The most distinctive residue of this site is a tryptophan, a broad aromatic surface that can also take part in hydrogen bonds, in a neighborhood rich in arginines. The target is a RES domain-containing protein from Pseudomonadota.

Target sequence: MSNRIKLRTLSGTFFRAISADRVDDVLSPPGTTSAGRYHRPGQTTLYISPLLEWAIIAVSGYMREDGYPRVVVPLEVGPSCVLDQHDEEACRLLGIDPNLSNASWRSALSQGREPTSWLNADAARNAGADGIIDCSRMIPGGWHVGLFRWNKLGGPAVTVAGAPIPIRLSKSGPKWGL

Starting binder sequence: VRFDDDFDDDDDDIEVLAELIEALRNGNFELKPDDDSEDQEEFAERVLERLERILEELLERRRRD

This is the structural model for those sequences.
Amino acid sequence: MSNRIKLRTLSGTFFRAISADRVDDVLSPPGTTSAGRYHRPGQTTLYISPLLEWAIIAVSGYMREDGYPRVVVPLEVGPSCVLDQHDEEACRLLGIDPNLSNASWRSALSQGREPTSWLNADAARNAGADGIIDCSRMIPGGWHVGLFRWNKLGGPAVTVAGAPIPIRLSKSGPKWGL
Amino acid sequence: VRFDDDFDDDDDDIEVLAELIEALRNGNFELKPDDDSEDQEEFAERVLERLERILEELLERRRRD
Repeated sequence: MSNRIKLRTLSGTFFRAISADRVDDVLSPPGTTSAGRYHRPGQTTLYISPLLEWAIIAVSGYMREDGYPRVVVPLEVGPSCVLDQHDEEACRLLGIDPNLSNASWRSALSQGREPTSWLNADAARNAGADGIIDCSRMIPGGWHVGLFRWNKLGGPAVTVAGAPIPIRLSKSGPKWGL
Repeated sequence: VRFDDDFDDDDDDIEVLAELIEALRNGNFELKPDDDSEDQEEFAERVLERLERILEELLERRRRD
């Protein structure tokens, strides 16, 4: 019987959706004032999906809300050791409650509160994980990855694996082409 | 402010997915650098079929609730 927390090893082709005018920054860390589900301001997380359509879904609300067209970029991700939030034993051992990751991080910030998902990201980072697997709230059986480090000493290699794939909509702008 | 760095998949956004699928049906996907346009068209159709199956499953779950 193993006496260690087993981080899940991932590698292969993943996808990141990004605003079309920022495609050259697809591997850049977030700006220092940026926050997201798994990063505080000043922290780094790269958000990627294992399937193209899952990446499209993941940014669909943003596209509807902000009106900026996106492209999806295929990325080759080298071996990464991540905390899988589907793994109940690993979560229990690290004090991670996946339900805290499901709470709306945007709602918390709009109300002046820290998202509870940051507690889970903190625990995974402190355990030495390269990233965290996010259980999708919308996609049945779906999941995404937040990598905390990449292309740095000791972190996974991530390279662009192909040309950007435009998400072409019949009408652009807010509400899908007013 | 742009939202490029995280996931947006709250459960009450089924209408967003339905609207996305309709918008994608009226646009097209391009796959670079494959020059076979028929392959690109088949790929785009498969992606739309997968999105439609996800929408259908979400609608079934809503009915069960």

That tryptophan is the target's Trp105, and the arginines include Arg16, Arg22, Arg37, Arg70, Arg106 and Arg137. Elsewhere the site is greasier, with Ile56, Ile57, Met138, Pro140, Leu169 and Trp176. The binder has 65 residues: a long acidic loop at its start, then helix 1, a short strand and helix 2.

Structures and binding changes alike were computed by a model, not measured. Whether any candidate really binds is unknown. Each one was compared with the baseline, the best design so far.

## Candidate 1: positions 8 and 29

The swaps were aspartate 8 to isoleucine, in the binder's acidic loop, and phenylalanine 29 to valine, in its strand. Together they were computed to be favorable, a plain gain, and both were carried into the baseline. Asp8 had hydrogen-bonded to the target's Ala58 and Gly61; Ile8 instead packed against Tyr47, Ala58 and His144. Phe29 had rested on Ile56, while Val29 touched Leu169 and Trp176. Greasy contact at position 8 may have helped, but the two effects were not separated.

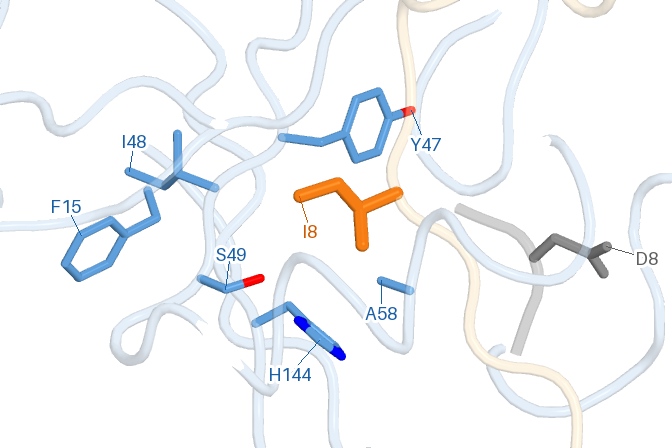
Aspartate 8 to isoleucine, with the old side chain gray, the new one orange and target residues blue, including Tyr47, Ala58 and His144. Here and below, any dashes link polar atoms that lie close in one sampled model; the text goes by what most predictions agree on, which may be fewer bonds.

## Candidate 2: positions 17 and 61

Here leucine 17 to aspartate, in helix 1, was paired with arginine 61 to lysine, in helix 2. The pair was predicted to destabilize the complex severely, so the baseline stayed put. Leu17 had packed on the target's Ile57 and Met138; Asp17 formed a salt bridge with Arg64 instead. Lys61 lost Arg61's contact with Pro140, and the whole binder shifted. A likely reason is that a charge replaced a greasy side chain at a greasy spot, though the lysine swap may have contributed.

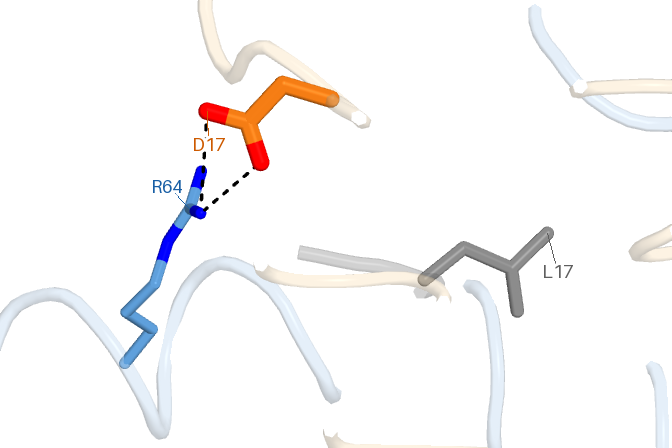
Leucine 17 to aspartate, shown with the target's Arg64.

## Candidate 3: positions 4 and 28

Two loop residues changed: aspartate 4 to threonine and asparagine 28 to histidine. The prediction showed no meaningful change in affinity, and neither swap was kept. Asp4 had hydrogen-bonded to the target's Ser34, and Thr4 held no lasting contact. His28 kept the backbone hydrogen bonds to Ser170 and added packing on Gly173 and Pro174. The loss and the gain may have offset each other.

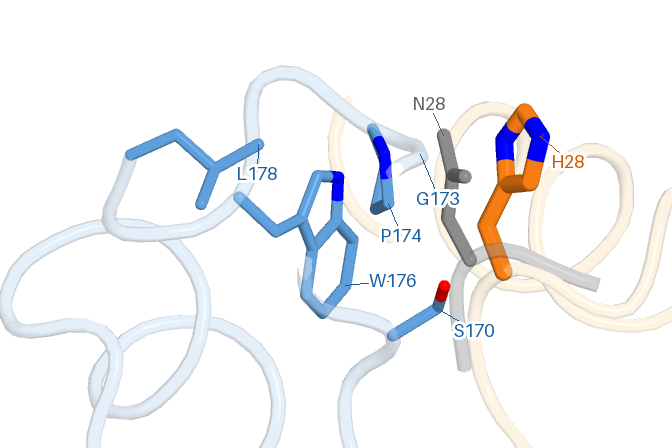
Asparagine 28 to histidine, near the target's Ser170, Gly173, Pro174, Trp176 and Leu178.

## Candidate 4: positions 6 and 50

Aspartate 6 to glutamate, in the acidic loop, came with arginine 50 to asparagine, in helix 2. The candidate came out level in the prediction, and the baseline was unchanged. Asp6 had paired with the target's Arg16 and touched Pro30; Glu6, one carbon longer, did neither. Asn50 still met Glu53, trading a salt bridge for a hydrogen bond. Keeping a polar partner for Glu53 may have limited the cost.

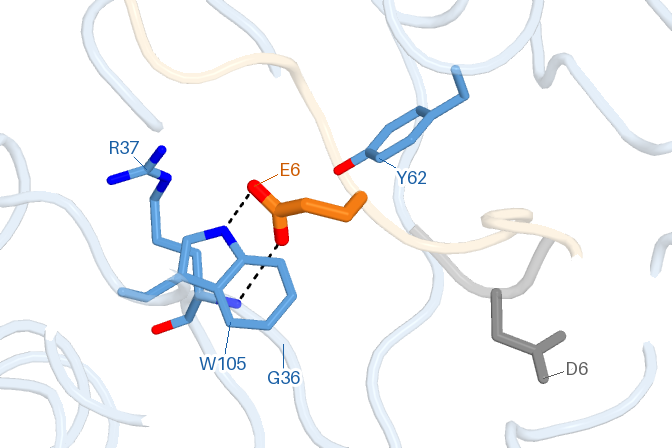
Aspartate 6 to glutamate, with the target's Gly36, Arg37, Tyr62 and Trp105.

## Candidate 5: positions 3 and 7

Both swaps fell in the loop: phenylalanine 3 to methionine and phenylalanine 7 to isoleucine. Neither a gain nor a loss was predicted, so the baseline kept both phenylalanines. Phe3 had packed on the target's Tyr62, Glu65, Asp66 and Arg106, all of which Met3 gave up. Phe7 had touched Tyr47, Tyr62 and Trp105; Ile7 kept Tyr47 and reached His39. The lost contacts do not explain the level result.

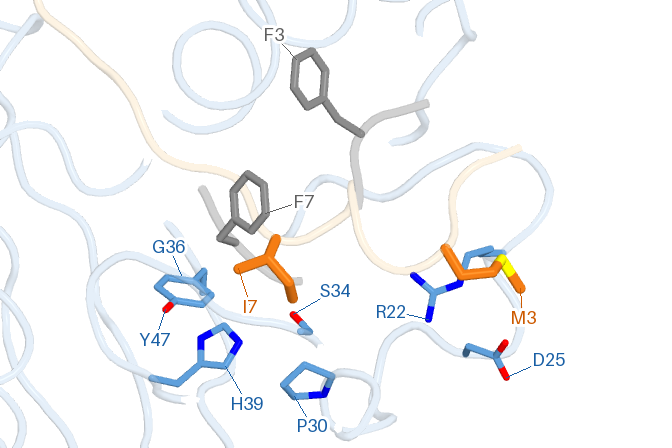
Phenylalanine 7 to isoleucine and phenylalanine 3 to methionine, with target residues including Arg22, Pro30, His39 and Tyr47.

## Candidate 6: positions 30 and 50

Glutamate 30 to isoleucine, in the strand, was tried with arginine 50 to valine, in helix 2. Computed binding was about the same, and the baseline carried on unaltered. Residue 30 met the target's Arg168 through backbone hydrogen bonding before and after, which may be why its side chain mattered little. Val50 still packed on Glu53 but could not form Arg50's salt bridge.

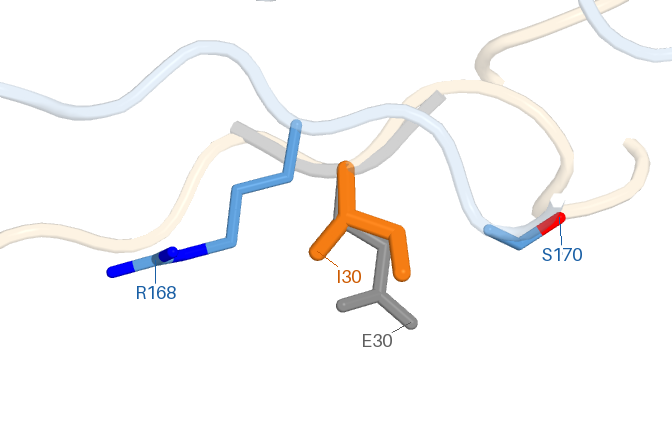
Glutamate 30 to isoleucine, beside the target's Arg168 and Ser170.

## Candidate 7: positions 3 and 12

Phenylalanine 3 to aspartate and aspartate 12 to glutamate both altered the loop. The pair was expected to leave affinity essentially where it was, and the baseline was retained. Asp3 lost Phe3's packing on the target's Tyr62, Glu65, Asp66 and Arg106, along with a backbone hydrogen bond to Asp66. Residue 12 made only faint contact in either form. The contacts suggest a loss that the prediction did not show.

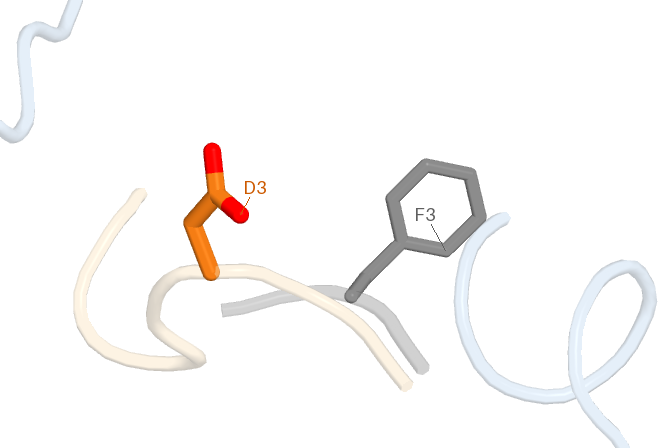
Phenylalanine 3 to aspartate, with no target residue close enough to be drawn.

## Candidate 8: positions 3 and 11

This time the loop swaps were phenylalanine 3 to tryptophan and aspartate 11 to tryptophan. They came out neither ahead nor behind in the prediction, and the baseline stood. Trp3 kept most of Phe3's contacts, including Tyr62 and Arg106 on the target. Asp11 had formed salt bridges with Arg37 and Arg137; Trp11 packed on Gly61, Tyr62, Glu65 and Arg106 instead. Aromatic packing may have made up for the lost charge pairing.

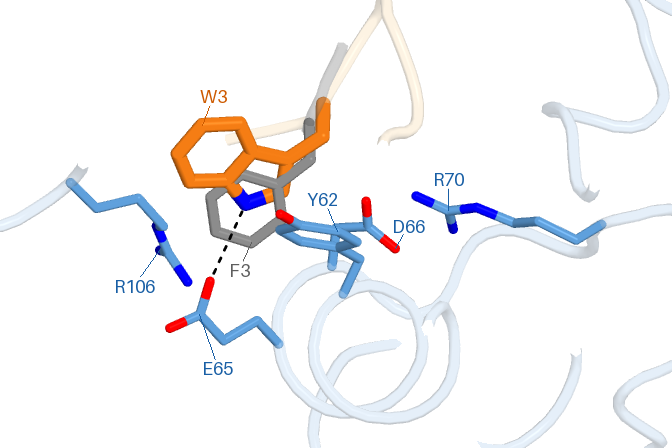
Phenylalanine 3 to tryptophan, with the target's Tyr62, Glu65, Asp66, Arg70 and Arg106.

## Candidate 9: positions 9 and 19

Aspartate 9 to glutamate, in the loop, was joined by glutamate 19 to arginine, in helix 1. A large predicted loss followed, and both swaps were dropped. Asp9 had bonded with the target's Arg37 and Trp105. Glu9 moved to a different set, including Ser136, Arg137 and His144, and sat near the like-charged Asp134. Arg19 gave up Glu19's salt bridge with Arg64 and packed on Trp176 and Gly177. The binder shifted as well. Reversing the charge at position 19 removed an attraction to Arg64, a plausible part of the loss.

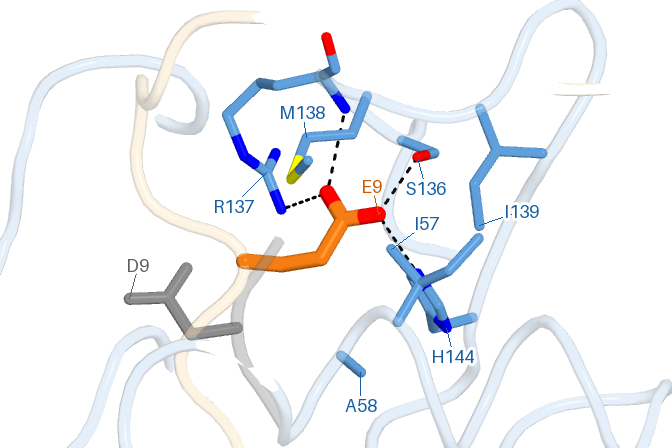
Aspartate 9 to glutamate, with target residues including Ala58, Asp134's neighbors Ser136 and Arg137, and His144.

## Candidate 10: positions 10 and 16

Aspartate 10 to isoleucine, in the loop, and valine 16 to glutamine, in helix 1, were tested together. The candidate was expected to reduce affinity, a plain loss, and the baseline held. Asp10 had formed a salt bridge with the target's Arg137 and hydrogen bonds with Ser136 and His144; Ile10 made only faint contacts. Gln16 kept Arg64 but lost Ser60. Isoleucine's inability to replace those polar bonds probably contributed.

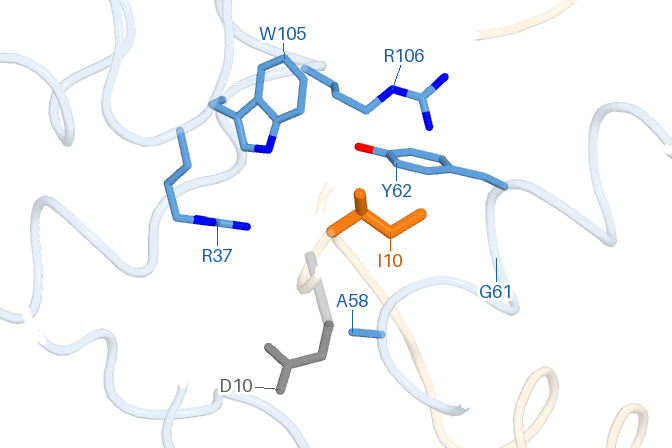
Aspartate 10 to isoleucine, with the target's Arg37, Ala58, Gly61, Tyr62, Trp105 and Arg106.

## Candidate 11: positions 20 and 54

Two helix residues were shortened: leucine 20 to valine, in helix 1, and isoleucine 54 to valine, in helix 2. The result was computed to be strongly unfavorable, and neither was adopted. Leu20 had packed on the target's Trp176; Val20 only grazed Ile56 and Ser60. Val54 kept Ile57 and added Ile139. The smaller side chain at position 20 may have left Trp176 poorly covered.

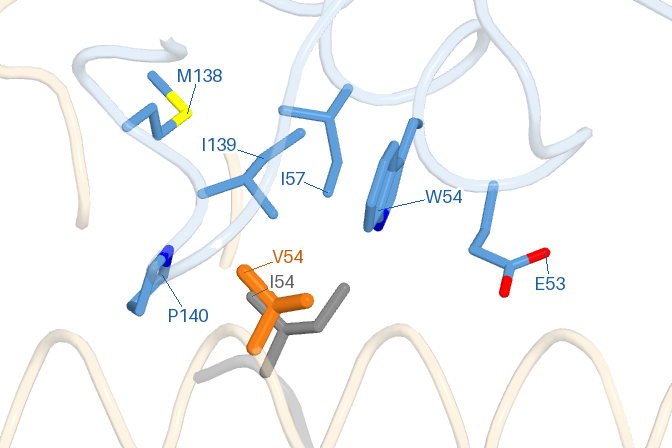
Isoleucine 54 to valine, with target residues including Trp54, Ile57, Ile139 and Pro140.

## Candidate 12: positions 7 and 58

Phenylalanine 7 to aspartate, in the loop, was combined with leucine 58 to alanine, in helix 2. Together they were predicted to stabilize the complex, a plain gain, and both entered the baseline. Phe7 had packed on the target's Tyr47, Tyr62 and Trp105. Asp7 kept Tyr47 and Trp105, and its side chain hydrogen-bonded to Trp105 and to the backbone of Arg37. Ala58 kept Pro140 but lost Met138, which the binder's Ile14 now packed against. The new polar bonds at position 7 may have helped, though the alanine's share is unknown.

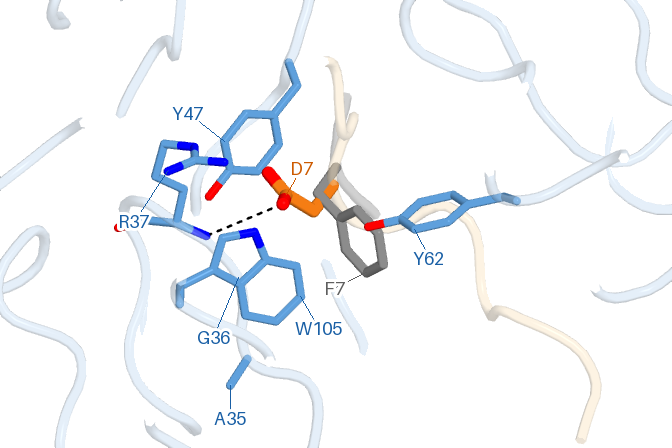
Phenylalanine 7 to aspartate, with the target's Ala35, Gly36, Arg37, Tyr47, Tyr62 and Trp105.

## Candidate 13: positions 2 and 5

In the loop, arginine 2 to proline was paired with aspartate 5 to phenylalanine. No real shift in binding was predicted, and the baseline remained. Pro2 lost Arg2's salt bridge with the target's Asp21 and its contacts with Ser19 and Tyr68. Asp5 had bonded with Arg16, Ser19 and Arg70; Phe5 packed on Tyr47 instead. Such extensive losses do not explain an even result.

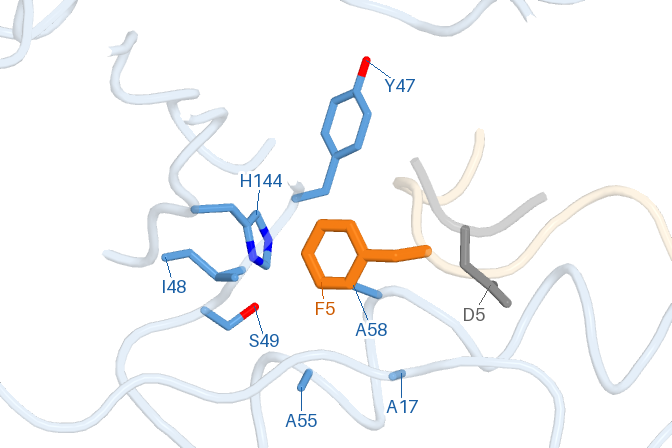
Aspartate 5 to phenylalanine, with target residues including Tyr47, Ala58 and His144.

## Candidate 14: positions 50 and 51

Neighbors in helix 2 changed: arginine 50 to glutamate and leucine 51 to phenylalanine. The candidate came out plainly behind in the prediction, leaving the baseline as it was. Arg50 had paired with the target's Glu53; Glu50 placed a like charge there, while hydrogen-bonding to Trp54. Phe51 kept Glu53 and Ile57 and added Ile56. Charge repulsion at Glu53 is a reasonable suspect, but the phenylalanine was not tested separately.

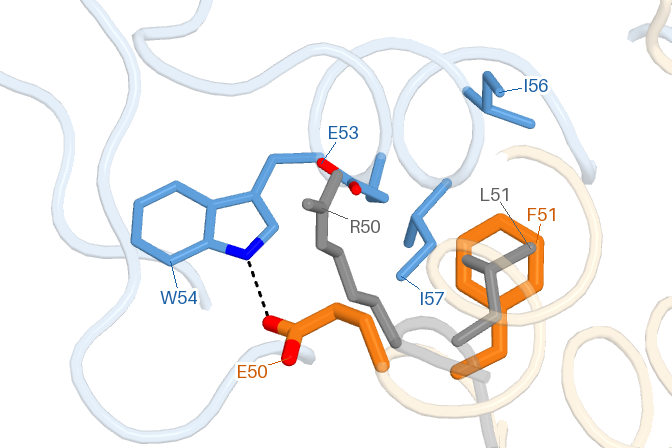
Leucine 51 to phenylalanine and arginine 50 to glutamate, with the target's Glu53, Trp54, Ile56 and Ile57.

## Candidate 15: positions 11 and 43

Aspartate 11 to histidine, in the loop, accompanied phenylalanine 43 to tyrosine, in helix 2. The pair was predicted to destabilize the complex by a large margin, and the baseline was kept. His11 exchanged salt bridges with the target's Arg37 and Arg137 for a hydrogen bond to Ser60. Tyr43 kept Leu52 but lost Ile165. Tyrosine's added polarity may have suited that greasy contact poorly; the share of each swap is unresolved.

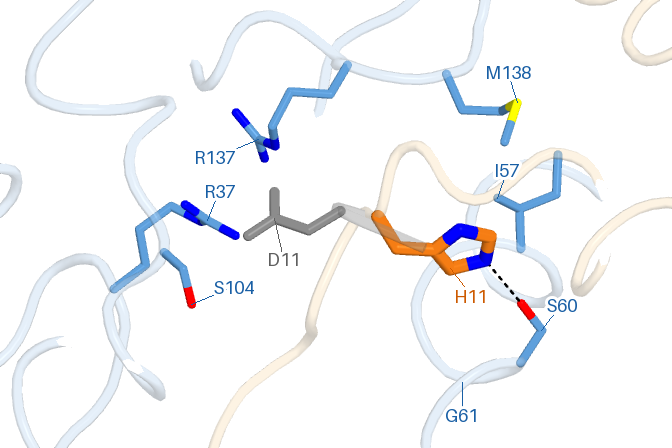
Aspartate 11 to histidine, with target residues including Arg37, Ser60, Gly61 and Arg137.

## Candidate 16: positions 2 and 30

Arginine 2 to valine, in the loop, was tried with glutamate 30 to aspartate, in the strand. Predicted affinity was nearly unchanged, so the baseline did not move. Val2 lost Arg2's bonds to the target's Ser19 and Asp21, brushing Thr33, Ser34 and Ala35 instead. Asp30 preserved the backbone pairing with Arg168, which may explain the tolerance there.

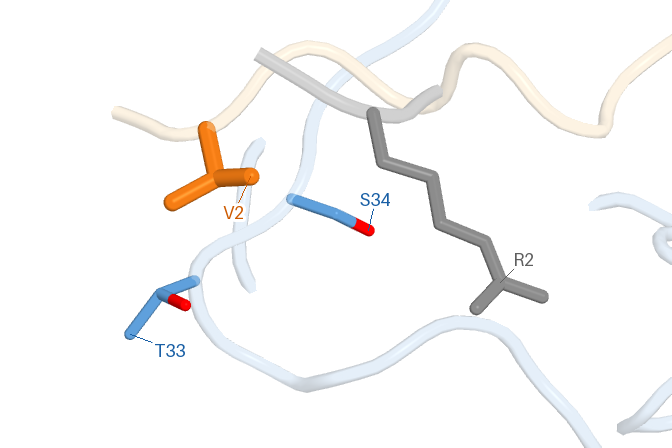
Arginine 2 to valine, with the target's Thr33 and Ser34.

## Candidate 17: positions 20 and 51

Leucine 20 to valine, in helix 1, was combined with leucine 51 to arginine, in helix 2. This was expected to reduce affinity sharply, and the baseline was left intact. Leu20 had packed on the target's Trp176, and Leu51 on Glu53 and Ile57. The model could not place the new binder reliably, so its contacts cannot explain the loss. Putting a charge at greasy Ile57 may have been costly.

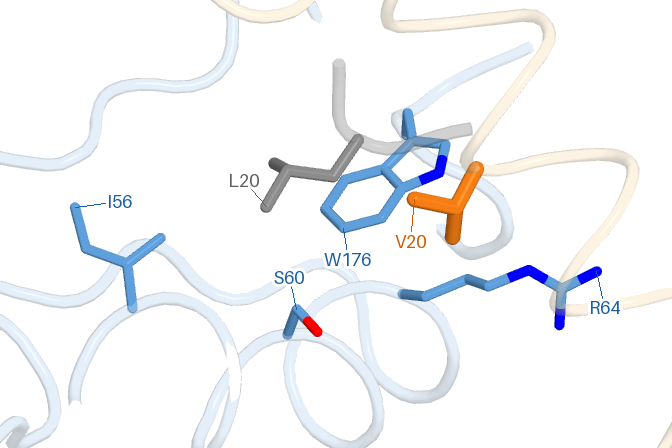
Leucine 20 to valine, with the target's Ile56, Ser60, Arg64 and Trp176.

## The overall best

The best design was the baseline set by candidate 12, carrying isoleucine 8, valine 29, aspartate 7 and alanine 58. It was predicted to bind far better than the start.

Final binder sequence: VRFDDDDIDDDDDIEVLAELIEALRNGNVELKPDDDSEDQEEFAERVLERLERILEEALERRRRD

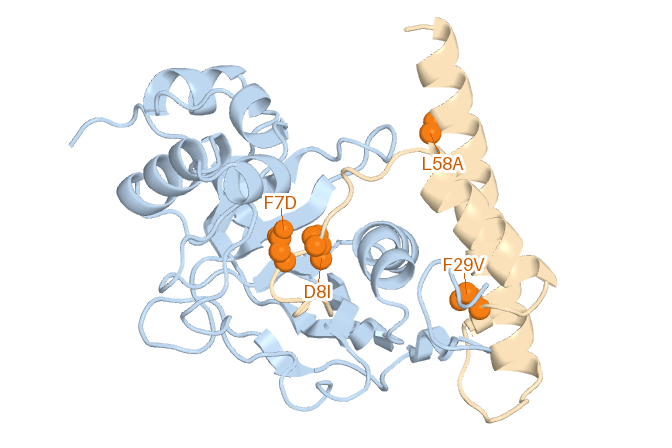
The whole final complex, with the target pale blue, the binder pale orange and the side chains that differ from the start as orange spheres.

## What this target wants from a binder

The predictions favored an acidic loop with one greasy interruption. Aspartate at position 7 suited Trp105 and the backbone of Arg37, and isoleucine at 8 suited Tyr47, Ala58 and His144, though each arrived with a partner swap. Aspartates at 9 and 10 are worth keeping for the arginines and nearby polar groups, since both paired changes there came out behind.

On the helices, the predictions favored leucine at 17, 20 and 51, facing Ile57, Met138 and Trp176. Every candidate that altered one of them lost, although always alongside another swap. Glutamate 19 suited Arg64. At position 50, asparagine and valine were tolerated beside Glu53, so the main thing to avoid there is probably a negative charge.

Positions 2, 3 and 30 accepted varied side chains with little predicted change, which makes them freer places to explore. Position 11 is less clear: tryptophan was tolerated, while histidine appeared only in a losing pair.